The surface this binder covered on its target, a YdhG-like domain-containing protein from Hyphomicrobiales, was mostly strands and loops, with aromatic rings and methionines lying beside polar side chains. Every structure and outcome here was computed, and none of the effects on binding was tested at the bench.

The target sequence: MPDAETATAQIDAHIEALAPAFREAMQHLRAVIRAAAPEAEEIITYAMPGIGLEGPLVSYCAFKTHCSLFPMGNSVFTGMEDEIAPWRTSKGTLQFTPDAPLPDALVIRIVKARIAENIARTAQRKARRRSPKA

The starting binder: QEKNYSFAIAKISENTFVAEIPAGEDAALLENKDGKVRVLLLDQDDFEDDIEFDAKDASSSISGFSKDLQEAIIEILEEEGLIESQ

Predicted starting complex, target first:
């Protein structure tokens, strides 16, 4: 039996199967995400490529005519609504194309905001365990 | 998948699809195992909110989802031969 496919190997396979422009755009997005979260692990979440640190941070996927970034948190866009508006298609989805990619600085900002959110959630959860149970 | 203005579908693997719903709707994961279909809404914080159903019961099983999500699910099932095309 081959070894269990790692999340990294699954993400490699997903991206390599894409048409060239989409492959290059997704490789770049993946690299920017990983650089923004060097202590995070690549994961598969909702069957999509993603990255996790203290829980899921973001996931991303290529569709036929666009790519999407899913920040996996309800409040991550607080304070950046105007900045994301050109790419935002729903409450939790940013769409881009190879010709009009998400700016690297925006991706980094989102990933770092998600890291901060996850760390705060973990700390809050630990504090609640020391309090009376509900 | 040609862009219709209601949704987009990505086939992630042989049995796994993501439906993306523009205009503020949820994204959903669809998994199929031998006609047993599971749908999970991506924007939820709780992984326990999935729905499972036999593909042939799709119309009744998914009636609580938004119209656009229902249409995306039906398109996936039709294209995969799990239900008859209309």
């Amino acid at each position: 039996m081959p070894d269990a496919e790692t999340a990294t190997a699954q993400i490699d396979a997903h991206i390599e199967a894409l048409a060239p422009a989409f492959r290059e755009a997704m490789q770049h997005l993946r690299a920017v995400i990983r650089a923004a979260a060097p202590e995070a692990e690549e994961i598969i979440t909702y069957a999509m490529p993603g990255i996790g640190l203290e829980g899921p941070l973001v996931s991303y996927c290529a569709f036929k005519t666009h790519c999407s970034l899913f920040p996996m948190g309800n409040s991550v866009f607080t304070g950046m609504e105007d900045e994301i508006a050109p790419w935002r298609t729903s409450k939790g989805t940013l769409q881009f194309t190879p010709d009009a990619p998400l700016p690297d600085a925006l991706v980094i900002r989102i990933v770092k905001a998600r890291i901060a959110e996850n760390i705060a959630r973990t700390a809050q959860r630990k504090a609640r365990r020391r309090s009376p149970k509900a | 998948q040609e862009k219709n203005y209601s949704f987009a579908i990505a086939k992630i693997s042989e049995n796994t699809f993501v439906a993306e719903i523009p205009a503020g709707e949820d994204a959903a994961l669809l998994e199929n195992k031998d006609g047993k279909v599971r749908v999970l809404l991506l924007d939820q914080d709780d992984f326990e909110d999935d729905i499972e159903f036999d593909a042939k019961d799709a119309s009744s099983s998914i009636s609580g989802f938004s119209k656009d999500l229902q249409e995306a699910i039906i398109e996936i099932l039709e294209e995969e031969g799990l239900i008859e095309s209309q």

At the outset, the binder's A8, A10 and V18 lay against target F63, while its L29, L40, L42 and F47 gathered around target Y46. Binder I12 and T16 touched target A47, and binder E20 hydrogen-bonded to the target's H66, S68 and Q95. Each round mutated the running best, initially this design.

## Round 1: I9L+L29P+D43S

With I9L+L29P+D43S, the binder was predicted to underperform the running best. Its L29, in the third strand, had rested against target Y46 and A47, whereas I9 only grazed target F63 and D43 had no lasting contact. The variant could not be placed reliably. Proline lacks the backbone NH that strands use to pair, making L29P a plausible culprit, though it was not isolated.

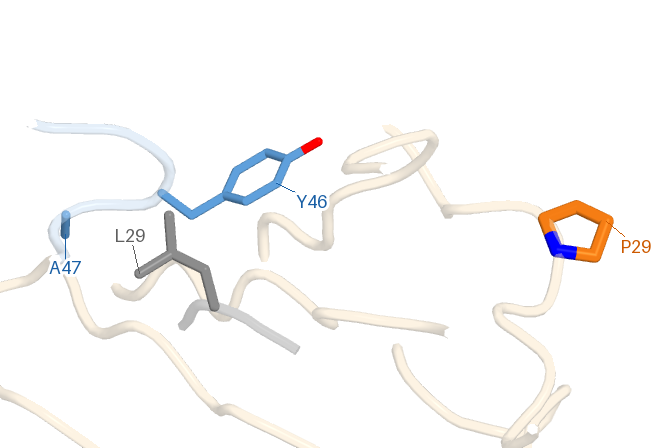
L29P, with the variant overlaid on the earlier pose, shows the old side chain in gray, the new in orange, and target Y46 and A47 in blue. Dashes in these pictures mark polar contacts in a single prediction; a bond that most other predictions lack is treated as absent in the text.

## Round 2: I12L

The I12L variant, set against the running best, was a weaker binder in the prediction. Binder I12, in the first strand, had touched target A47; with leucine, no dependable pose emerged. Moving a side-chain branch is a small change, and the contacts did not explain its cost.

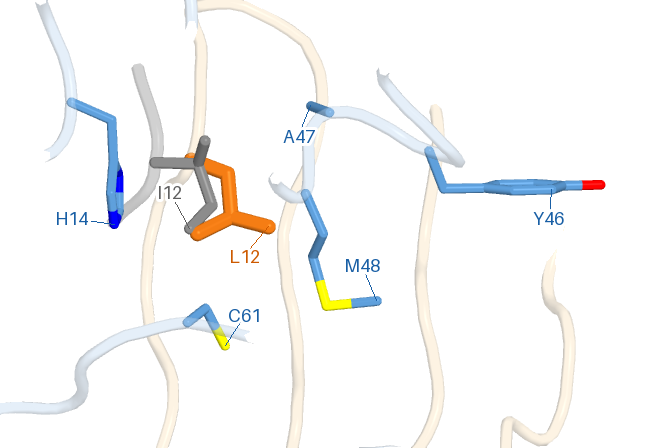
I12L is shown with target H14, Y46, A47, M48 and C61.

## Round 3: E20N

E20N weakened predicted binding. From the binder's second strand, glutamate had lain against target F63 and hydrogen-bonded to H66, S68 and Q95. Asparagine is shorter and neutral, so it may have fallen short of those partners, and the binder's placement became uncertain.

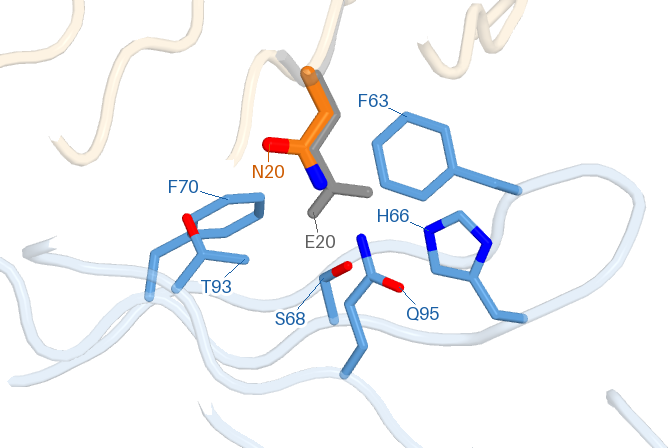
E20N, overlaid on the earlier pose, appears with target F63, H66, S68, F70, T93 and Q95.

## Round 4: A8S+E31Y

A8S+E31Y was predicted to outperform the running best by a wide margin. Binder S8 kept alanine's contact with target F63. In the third strand, E31 had made no stable contact, but Y31 settled against target Y46 and A47, a patch that should suit a ring better than a charge.

The pose shifted too. Binder L29 reached target F70, and binder L42 left target Y46 while its backbone hydrogen-bonded to N74 and G92. Tyrosine seemed the likelier contributor, but the mutations were never separated. Both were carried forward.

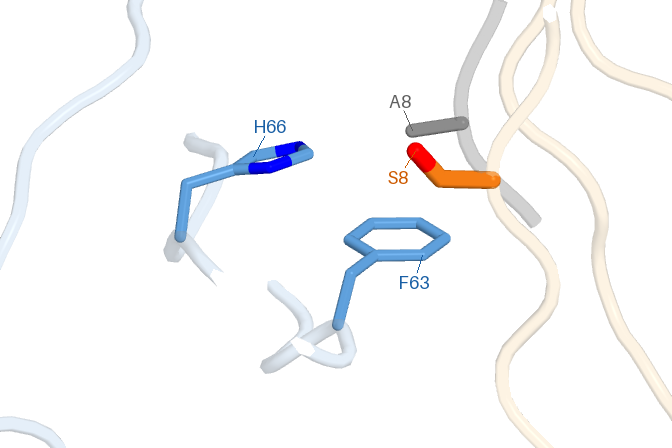
A8S is shown beside target F63 and H66.

## Round 5: E20D

The E20D variant was computed to be a far weaker binder than the running best. Binder E20 had been lying against target F63 and F70, still bonded to H66, S68 and Q95, and aspartate left no trustworthy pose. It kept the charge but was as short as asparagine, which suggested that reach mattered here.

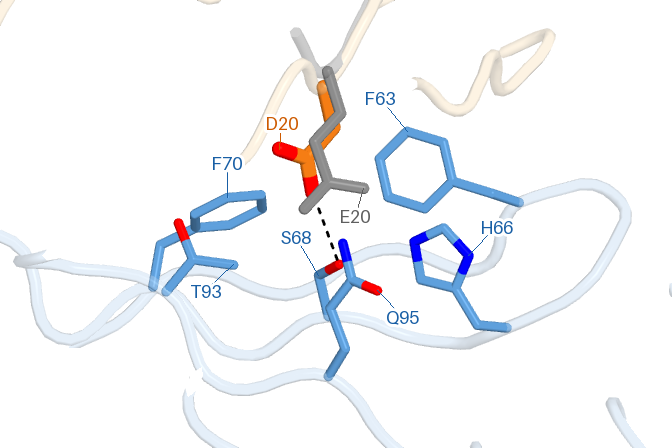
E20D appears among target F63, H66, S68, F70, T93 and Q95.

## Round 6: Q44Y

Q44Y left predicted binding essentially unchanged. This binder loop residue had made a backbone hydrogen bond to target N74; as tyrosine, it leaned on N74 and S75 instead. Binder D50 gained contact with target Y46, while binder L42 lost its bond to N74. The gains and losses may have cancelled, and the mutation was set aside.

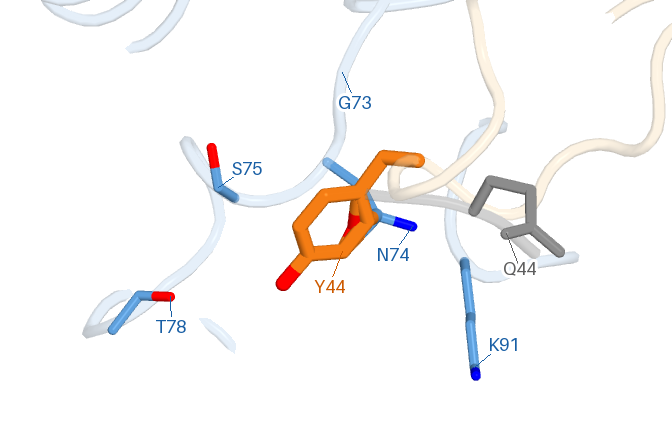
Q44Y is shown with target G73, N74, S75, T78 and K91.

## Round 7: L40I+L42S+Q44D

With L40I+L42S+Q44D, the modelled binder fell far below the running best. Its L40, in the fourth strand, had touched target Y46, its L42 had covered F70, and the backbones of L42 and Q44 had bonded to the target loop around N74. No credible pose remained. Serine would leave the F70 ring poorly covered, although any of these mutations could have contributed.

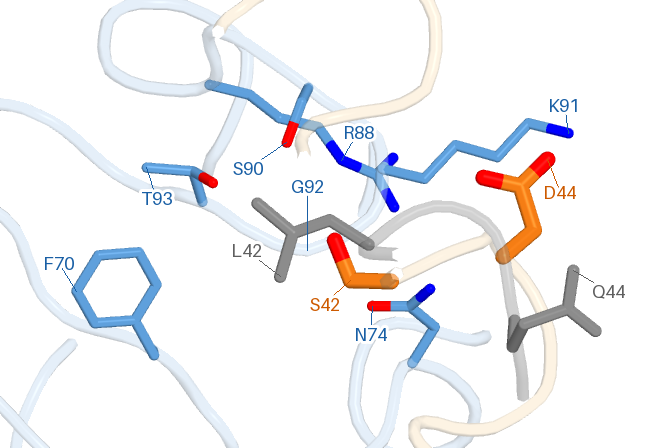
L42S and Q44D, overlaid on the earlier pose, appear with target F70, N74, R88, S90, K91, G92 and T93.

## Round 8: E79K

The E79K variant was a weaker binder by prediction. Neither residue at this site in the binder's second helix held any contact with the target, yet the pose moved. Binder A23 and D26 bonded to target T89 and T93 respectively, while binder Y31 left target Y46 and A47, and binder L29 left F70. Why a distant charge reversal did this was unclear.

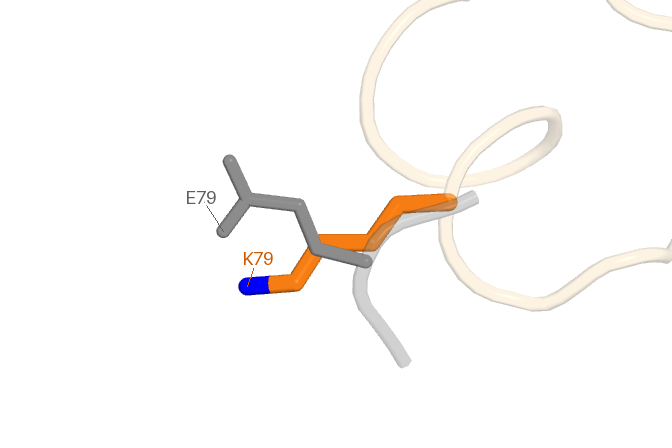
E79K is shown with no target residue close enough to draw.

## Round 9: E20K+L40I+L42F

E20K+L40I+L42F sharply weakened predicted binding. Binder E20 had engaged the target's H66, S68 and Q95, L40 its Y46, and L42 its F70; the variant found no convincing pose. Lysine cannot accept hydrogen bonds as glutamate does, and phenylalanine might have crowded the loop, but the blame could not be apportioned.

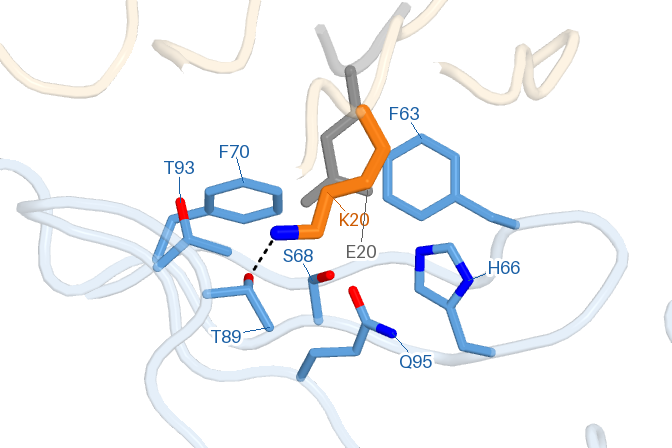
E20K is shown with target F63, H66, S68, F70, T89, T93 and Q95.

## Round 10: I9V+F17H

With I9V+F17H, the binder was expected to underperform the running best badly. Its V9 brushed target F63, as isoleucine had, and also K64; its position 17 stayed out of steady contact. The pose shifted, with binder D26 bonding to target S90 and G92 while L29 lost target F70 and Y31 lost Y46 and A47. Perhaps these strand residues had supported the binder's own fold, which smaller or more polar replacements disturbed.

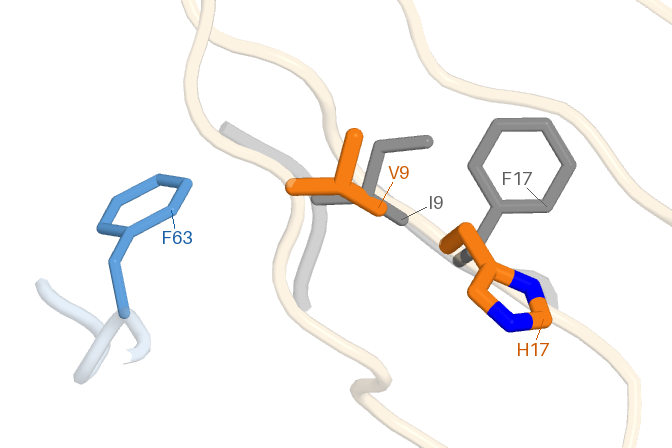
I9V and F17H are shown with target F63.

## Round 11: L42Q

The L42Q variant was modelled as a much weaker binder. Leucine in this binder loop had covered target F70, with backbone bonds to N74 and G92; glutamine merely skimmed G92. Binder D26 again bonded to target S90 and G92, and the L29 and Y31 contacts lost in the previous round vanished here too. This single mutation suggested that a nonpolar side chain against F70 helped seat the wider interface.

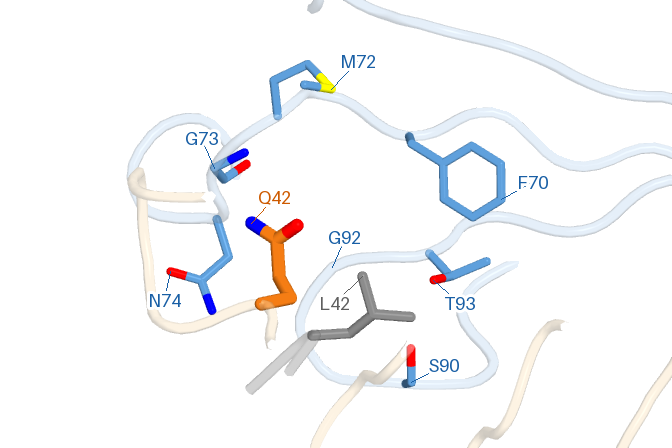
L42Q appears with target F70, M72, G73, N74, S90, G92 and T93.

## Round 12: S8D+D43S

S8D+D43S greatly weakened computed binding. Binder D8 kept the contact with target F63 and added hydrogen bonds to T65 and H66. Binder S43 stayed against target K91, as aspartate had by then, and gained a backbone bond to N74. Yet binder L29 came off target F70, and Y31 off Y46 and A47. The new polar bonds apparently could not repay the lost packing.

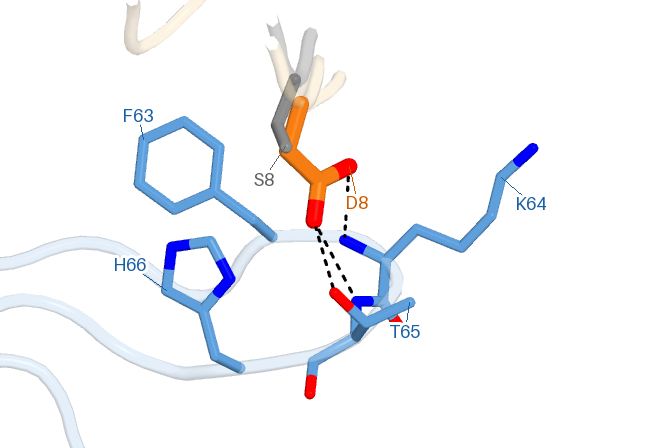
S8D is shown with target F63, K64, T65 and H66.

## Round 13: I12L+N32Q+Q44Y

I12L+N32Q+Q44Y was predicted to outperform the running best. Where binder I12 had touched only target A47, L12 also reached H14, M48 and P49, a largely nonpolar niche. Binder Q32 grazed target A47, where asparagine had made no lasting contact, and Y44 added a backbone-to-backbone bond with target N74.

Alone, I12L had hurt the starting design and Q44Y had been neutral. Leucine's fit may therefore have depended on the pose reached in round 4, or on its companions. All three mutations were carried forward.

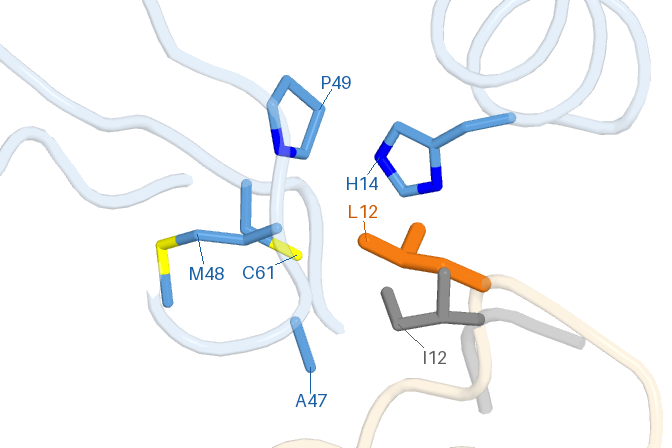
I12L is shown with target H14, A47, M48, P49 and C61.

## Round 14: D26E

The D26E variant, set against the running best, was a far weaker binder in the model. Binder D26, in the third strand, had no persistent target contact, yet the longer glutamate left the pose unresolved. The contacts offered no explanation.

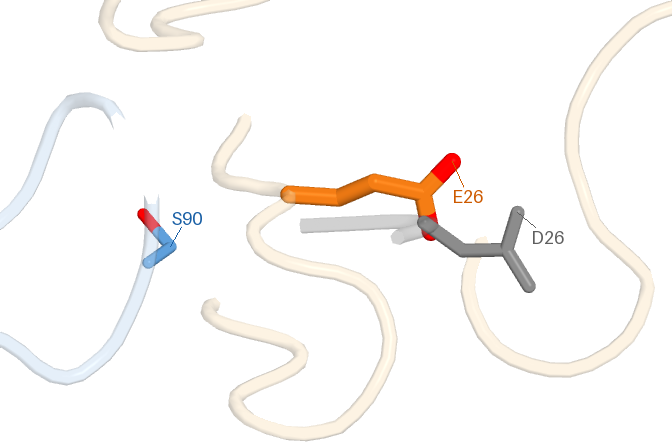
D26E, overlaid on the earlier pose, appears near target S90.

## Round 15: P22S

P22S strengthened predicted binding and was carried forward. Neither residue touched the target consistently, and binder Y44 even lost its backbone-to-backbone bond with target N74. Serine restores a backbone NH and may have eased the binder's second strand, the one bearing E20, but that was only an inference.

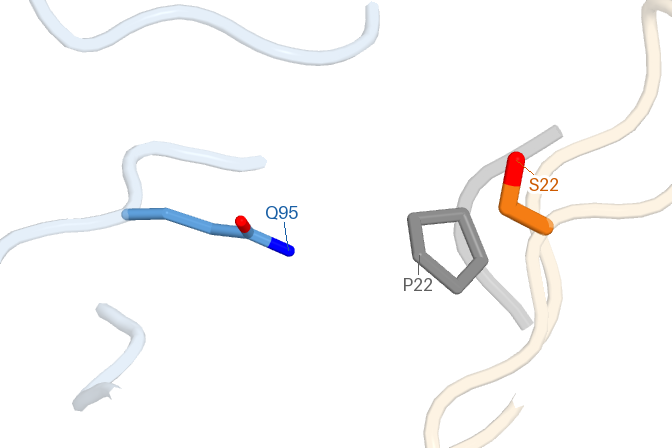
P22S is shown near target Q95.

## Round 16: E20Q+L40F

With E20Q+L40F, the binder was predicted to underperform the running best. Its Q20, matching glutamate in length, kept the contacts with target F63 and F70 and the bonds to H66, S68 and Q95. Its F40 still touched target Y46. However, binder L12 lost target H14, I44 and M48. Either the missing charge or the bulkier ring could have been responsible.

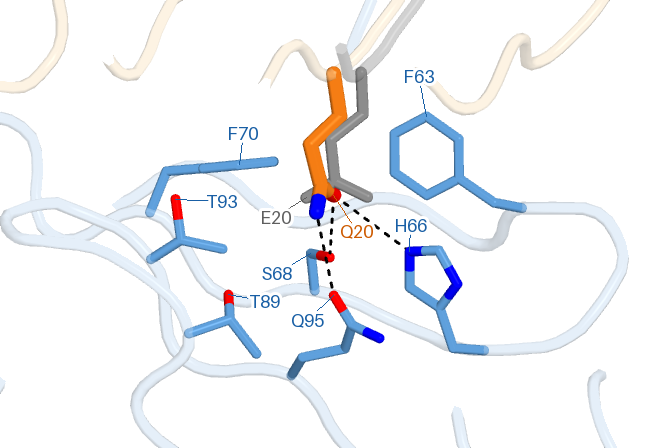
E20Q appears with target F63, H66, S68, F70, T89, T93 and Q95.

## What the predictions favored

The best design overall came from round 15. It carried A8S+I12L+P22S+E31Y+N32Q+Q44Y, had a confidently modelled interface, and was predicted to bind far better than the start.

The final sequence: QEKNYSFSIAKLSENTFVAEISAGEDAALLYQKDGKVRVLLLDYDDFEDDIEFDAKDASSSISGFSKDLQEAIIEILEEEGLIESQ

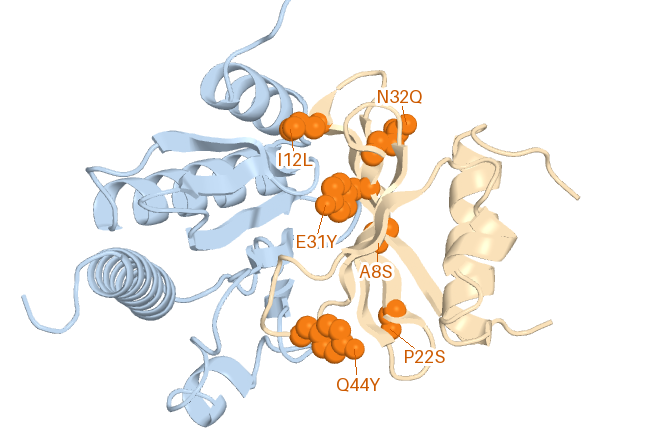
The whole final complex shows the target in pale blue and the binder in pale orange, with side chains that differ from the start as orange spheres.

The predictions favored broad nonpolar cover of the target's Y46, A47, M48 and F70. On the binder, that meant tyrosine at 31 and leucines at 29, 40 and 42, with leucine at 12 reaching toward target P49 only in the later designs. Binder F47 added contact with target P56 and M72, and small residues at 8 and 10 sat against target F63. The polar anchor was glutamate at binder position 20, apparently long enough to reach target H66, S68 and Q95. Away from direct contact, serine was preferred to proline at binder position 22.

The predictions argued against shortening E20, making L42 polar, lengthening D26 or reversing the charge of E79, so even binder residues without target contacts called for care. Above all, they disfavored trading the packing of binder L29 and Y31 for extra hydrogen bonds elsewhere.